# A minibinder against a bacterial acyl-CoA thioesterase

Target, bacterial acyl-CoA thioesterase: MSVEHWTTDADPAHVDAYIWVVTRHEVDYRGNVTEGDVVSGRTWIPEGPRGARFDRLIEFTGPDGKVKVSAKSTWAMIDKESGRLMRVPAEVAANFIEG

Starting minibinder: QVLEFDFDPNAAPFLFQLGDFYVLLRPLIINGRLIIRASIFDKNGKLLDSRSKSLGSPFAPEVDFKIRFRKVDGKRKVDIEVQ

All structures and effects described here are computed predictions, and none has been checked by experiment.

## 1. P61R + R68Y

Binder Pro61 grazes target residues 43–45, and binder Arg68 rests against target Val38. The variant is predicted to strengthen binding and becomes the parent sequence. Tyr68 keeps the Val38 contact, while Arg61 forms a backbone hydrogen bond with target Ile45. Unlike proline, arginine has a backbone NH to donate, which may extend the strand pairing.

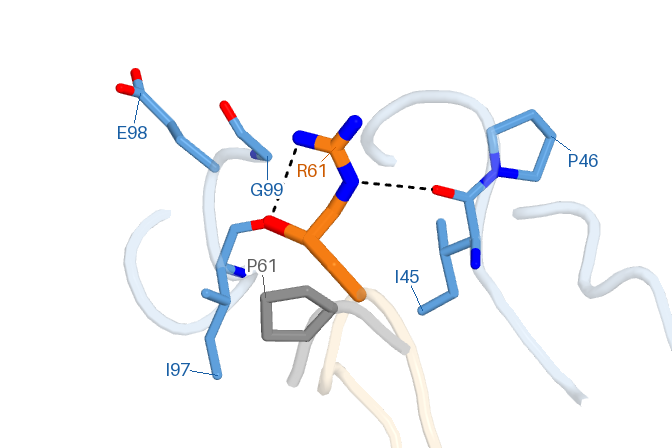
P61R near target Ile45, Glu98 and Gly99, with the old side chain gray, the new one orange and target residues blue. In every panel, a dashed line is a polar contact in that particular model; the discussion ignores those that don't recur across predictions.

## 2. F16L + P27E

Binder Phe16 lies against target Tyr29, Val33 and Val69, while Pro27 skims target Ile58 and Trp75. The predicted effect is positive, and both mutations carry forward. Leu16 settles against target Val39 and Val69, and Glu27 hydrogen-bonds to target Thr43. Either a better hydrophobic fit or the new polar contact could be responsible.

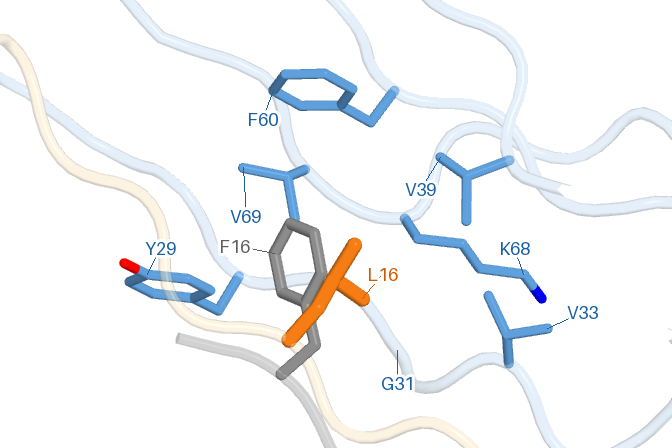
F16L among target Tyr29, Val33, Val39 and Val69.

## 3. A12P + E27L

Binder Ala12 sits loosely near target Val22, His25 and Trp75, and Glu27 bonds to target Thr43. Predicted binding is essentially unchanged, so the parent sequence stays. Pro12 closes in on those three neighbors, and Leu27 exchanges the hydrogen bond for contact with target Ile58. Gains and losses may simply cancel.

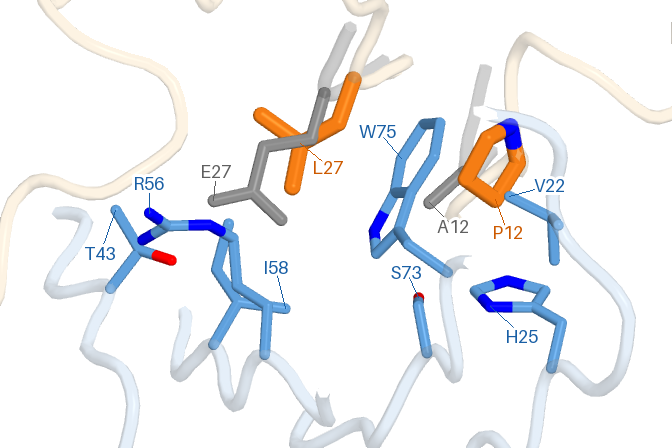
A12P and E27L with target Val22, His25, Thr43, Ile58 and Trp75.

## 4. F14W + L18W + R61E

Binder Phe14 nestles among target His25, Val27, Ile58, Phe60 and Ala71. Leu18 touches target Val33, and Arg61 meets target Ile45 and Ile97. The variant is predicted to weaken binding sharply and is dropped. Both tryptophans add contacts and Glu61 keeps its backbone bond, so the cause is not obvious. Trp14 may be too bulky, or Glu61 unwelcome near the target's acidic C-terminus.

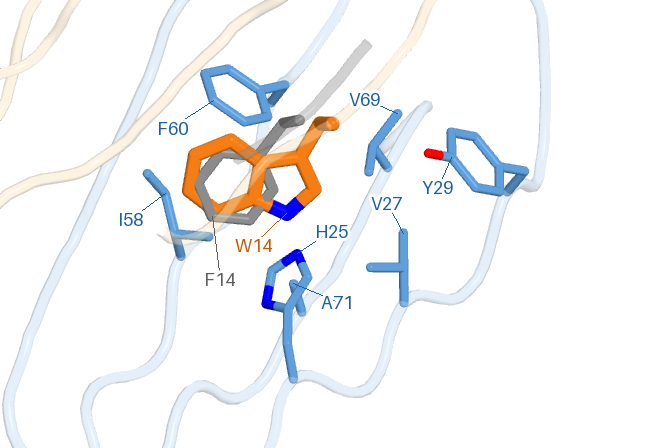
F14W among target His25, Val27, Ile58, Phe60 and Ala71.

## 5. L25Y + E62H

Binder Leu25 touches target Phe60, while Glu62 lies against target Trp44 and forms a salt bridge with target Arg42. This pair comes out behind in the prediction. Tyr25 additionally reaches target Ile58, but His62 gives up both the salt bridge and Trp44, a plausible source of the setback.

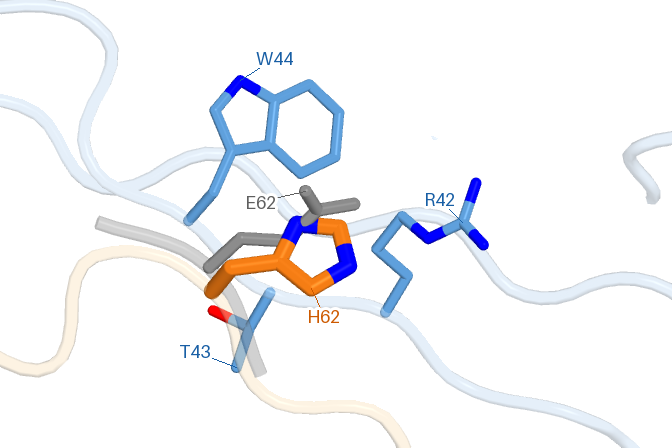
E62H beside target Arg42 and Trp44.

## 6. L34V + E62D

Both mutations shorten a binder side chain: Leu34, which rests on target Arg56, and Glu62, the partner of target Arg42 and Trp44. The change is predicted to diminish binding. Val34 and Asp62 keep those same partners, salt bridge included, so the contacts offer little explanation. Side-chain reach may matter as well as charge.

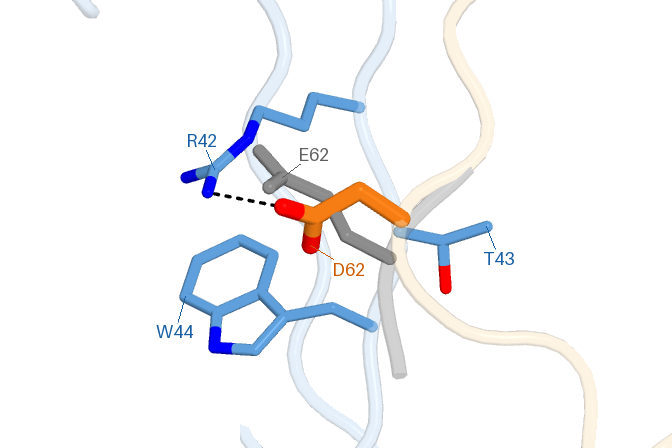
E62D beside target Arg42 and Trp44.

## 7. F14Y + L25R + E62R

Binder Phe14 and Leu25 both touch target Phe60, and Glu62 pairs with target Arg42. The predicted effect is strongly negative. Tyr14 gains a hydrogen bond to target Ser73, but Arg25 brings charge to a hydrophobic surface and Arg62 faces the like-charged Arg42. Either arginine could outweigh the new bond.

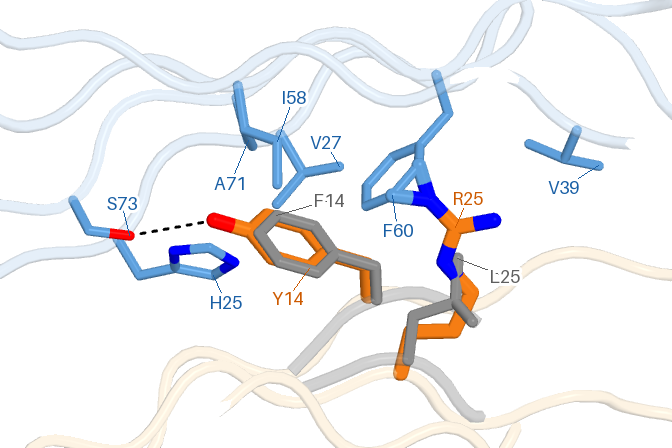
F14Y and L25R near target Ile58, Phe60 and Ser73.

## 8. N10D + R37H

Binder Asn10 hydrogen-bonds to the backbone of target Trp20, whereas Arg37 has no consistent partner on the target. The prediction hardly moves, and the parent sequence is retained. Asp10 loses the bond and His37 finds no partner, suggesting that neither position contributes much here.

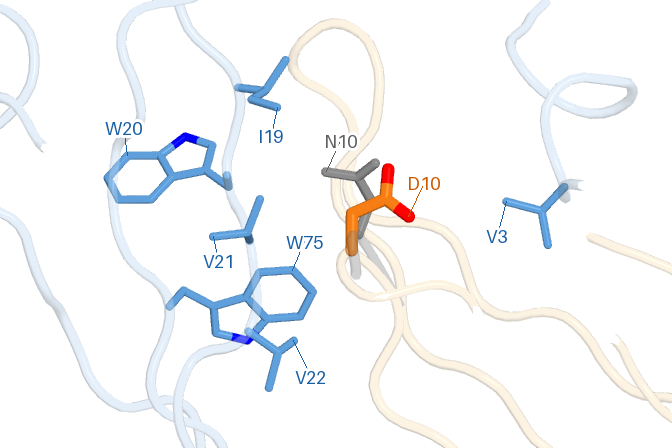
N10D near target Trp20, Val21, Val22 and Trp75.

## 9. L55Y + F59Y

Binder Leu55 brushes target Thr43, while Phe59 sits among target Trp20, Phe54, Val92, Asn95 and Phe96. Together the mutations are predicted to impair binding severely. Tyr59 loses Phe54 but keeps the rest and hydrogen-bonds to Trp20; Tyr55 makes no lasting target contact. These modest shifts do not explain the drop, which might arise from position 55 disturbing the binder's own packing.

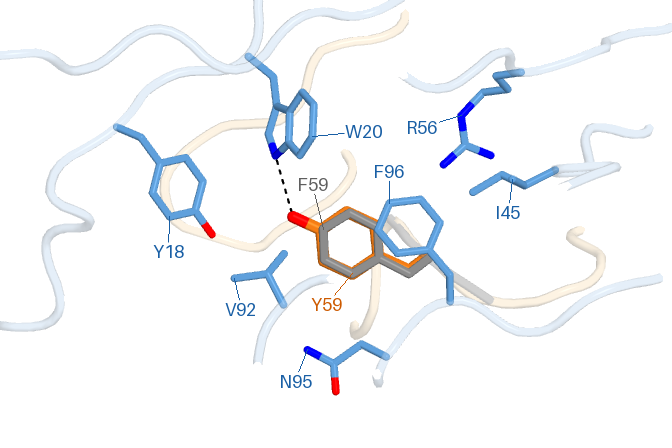
F59Y among target Trp20, Val92, Asn95 and Phe96.

## 10. L16M + I29V + F69L

Binder Leu16 and Phe69 both contact target Val39, and Ile29 spans target Trp20, Phe54 and Trp75. The variant falls behind in the prediction. Met16 adds target Phe60, but Val29 holds only Trp20 and Leu69 slips away from Val39. The two smaller side chains probably leave hydrophobic surface less well covered.

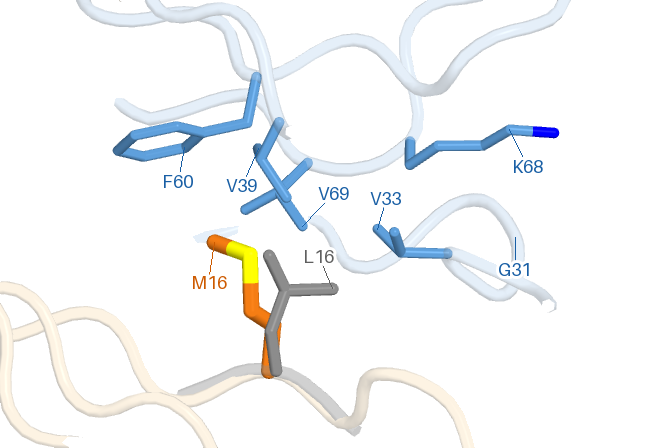
L16M near target Val39, Phe60 and Val69.

## 11. P13N + L28Y + F59Y

Binder Pro13 touches target His25 and bonds to it through its backbone. Leu28 only grazes target Trp75, and Phe59 occupies the site between target Trp20 and Phe96. The combination is predicted to boost binding and becomes the parent sequence. Asn13 keeps the backbone bond, Tyr28 reaches target Val3, and Tyr59 again hydrogen-bonds to Trp20. Credit cannot be divided, but Tyr59 is evidently tolerated, which casts suspicion on L55Y in variant 9.

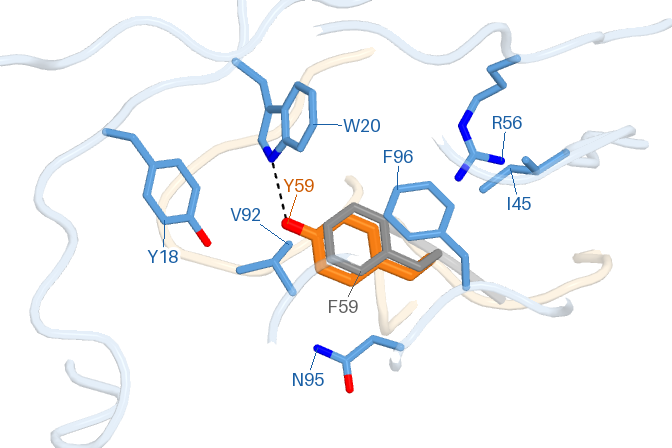
F59Y with target Trp20, Val92, Asn95 and Phe96.

## 12. E27R + Y28V + K66L

Binder Glu27 bonds to target Thr43, Tyr28 touches target Val3, and Lys66 lies along target Val38 while bonding to Ser40. The result is predicted to weaken binding. Arg27 hydrogen-bonds to target Thr43 and Ser73 but crowds the positive charge of target Arg56. Val28 shifts to target Trp6, and Leu66 cannot make the Ser40 bond. Repulsion and the lost bond are both plausible costs.

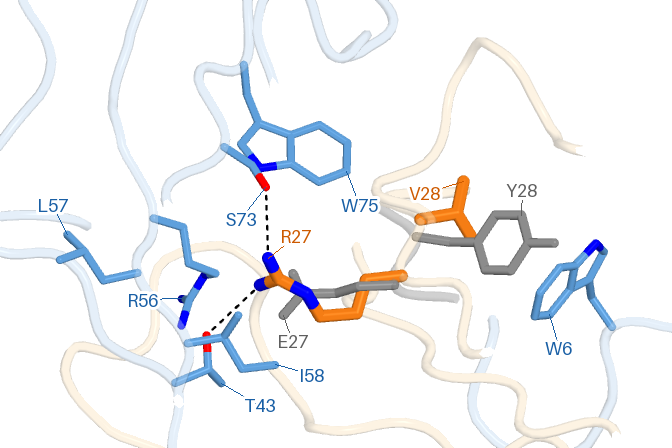
E27R and Y28V near target Trp6, Thr43, Arg56 and Ser73.

## 13. L16A + L55V + E62D

Binder Leu16 contacts target Val39, Leu55 skims target Thr43, and Glu62 engages target Arg42 and Trp44. Trimming all three puts the variant far behind in the prediction. Ala16 no longer reaches Val39, Val55 has no stable target contact, and Asp62 keeps the salt bridge but loses Trp44. The backbone bond between binder Gly19 and target Val33 also disappears, suggesting a broader loosening.

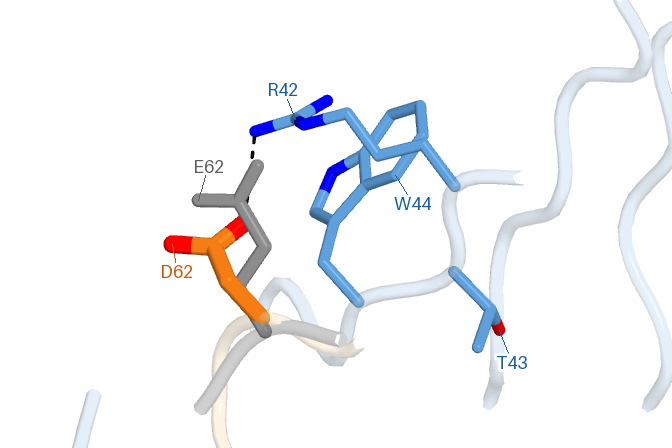
E62D with target Arg42 and Trp44.

## 14. R61E + D64F + Y68L

Binder Arg61 pairs through its backbone with target Ile45, Asp64 lies loosely by target Arg42, and Tyr68 covers target Val38. The predicted effect is negative. Glu61 and Leu68 preserve those contacts, and Phe64 leans on Arg42. Farther away, binder Gln17 and Gly19 lose their backbone bonds to target Val33. That may be the cost, though its link to the mutations is unclear.

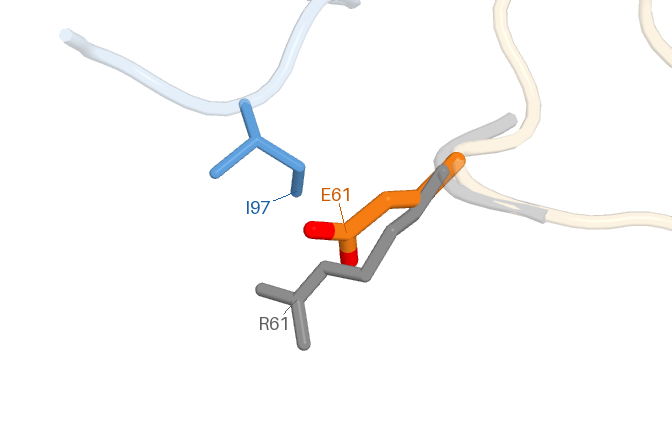
R61E beside target Ile97.

## 15. Y59D + I67K

Binder Tyr59 contacts target Trp20, Val92, Asn95 and Phe96, and Ile67 pairs through its backbone with target Val39. These mutations are predicted to diminish binding greatly. Lys67 maintains the pairing, but Asp59 loses Trp20 and Val92. A small, charged side chain is probably a poor occupant for this largely hydrophobic site.

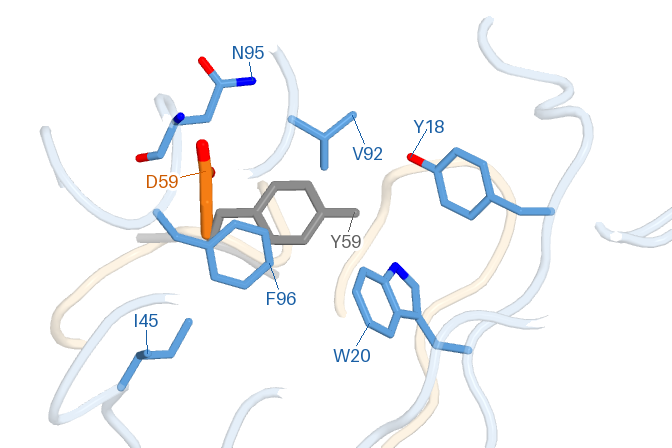
Y59D among target Trp20, Val92, Asn95 and Phe96.

## 16. I35T + F65A

Binder Ile35 touches target Thr7, while Phe65 rests against target Gly41 and Phe60. The variant is predicted to impair binding. Thr35 moves to target Trp6, and Ala65 keeps its backbone bond to Gly41 but loses the ring's packing. Strand pairing alone seems unable to make up for the missing hydrophobic bulk.

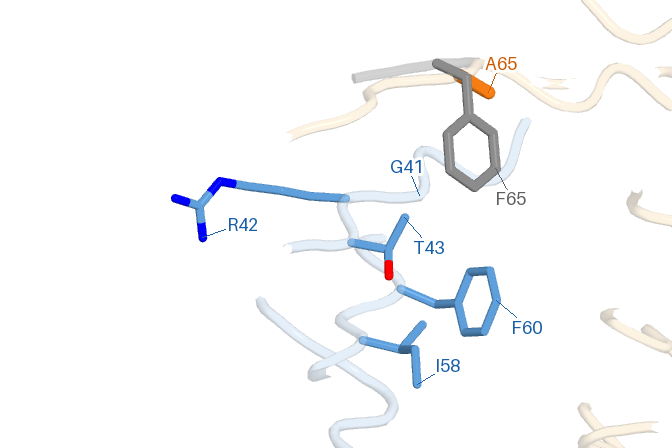
F65A near target Gly41, Ile58 and Phe60.

## 17. N31H + R33Y

Binder Asn31 lightly contacts target Thr8 and Asp16, and Arg33 makes no persistent target contact. The variant comes out level in the prediction and is not kept. His31 touches target Val15 and Tyr33 stays unengaged, consistent with both positions being peripheral.

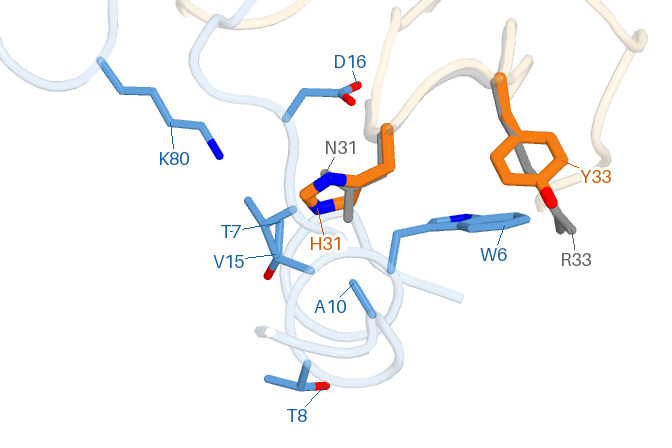
N31H and R33Y near target Thr8, Val15 and Asp16.

## The resulting design

The best design is variant 11, which carries P13N + F16L + P27E + L28Y + F59Y + P61R + R68Y. It is predicted to bind far better than the starting sequence, with a confidently modelled interface.

Final sequence: QVLEFDFDPNAANFLLQLGDFYVLLREYIINGRLIIRASIFDKNGKLLDSRSKSLGSPYAREVDFKIYFRKVDGKRKVDIEVQ

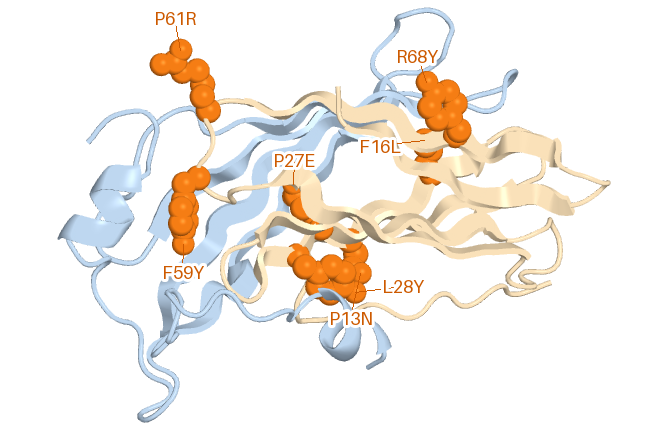
The final complex, with the target pale blue, the binder pale orange and side chains that differ from the start as orange spheres.

## What this target wants

Because mutations were always made in groups, individual preferences remain inferences. The predictions favor a binder that pairs with exposed target backbone: binder residues 61, 63, 65, 67 and 69 run along target residues 45 to 37, while binder residues 13–19 bond to target His25, Tyr29 and Val33.

They also favor well-fitted hydrophobic side chains. Binder Phe14, Leu25 and Phe65 gather around target Phe60, Leu16 and Phe69 cover target Val39, and Ile29 spans target Trp20, Phe54 and Trp75. Position 59 suits an aromatic ring, phenylalanine or tyrosine, between target Trp20 and Phe96. Among polar side chains, the favored design has Glu62 against target Arg42, Glu27 bonded to target Thr43 and Lys66 bonded to target Ser40, although leucine appears tolerable at 27.

The predictions argue against arginine at binder positions 27 or 62, where it faces target arginines, and against acidic residues at 59 or 61. Shrinking positions 16, 29 or 65 and enlarging Phe14 also accompany predicted losses. Binder Leu55 is best left alone: it scarcely meets the target, yet both variants that replace it fall far behind in the prediction.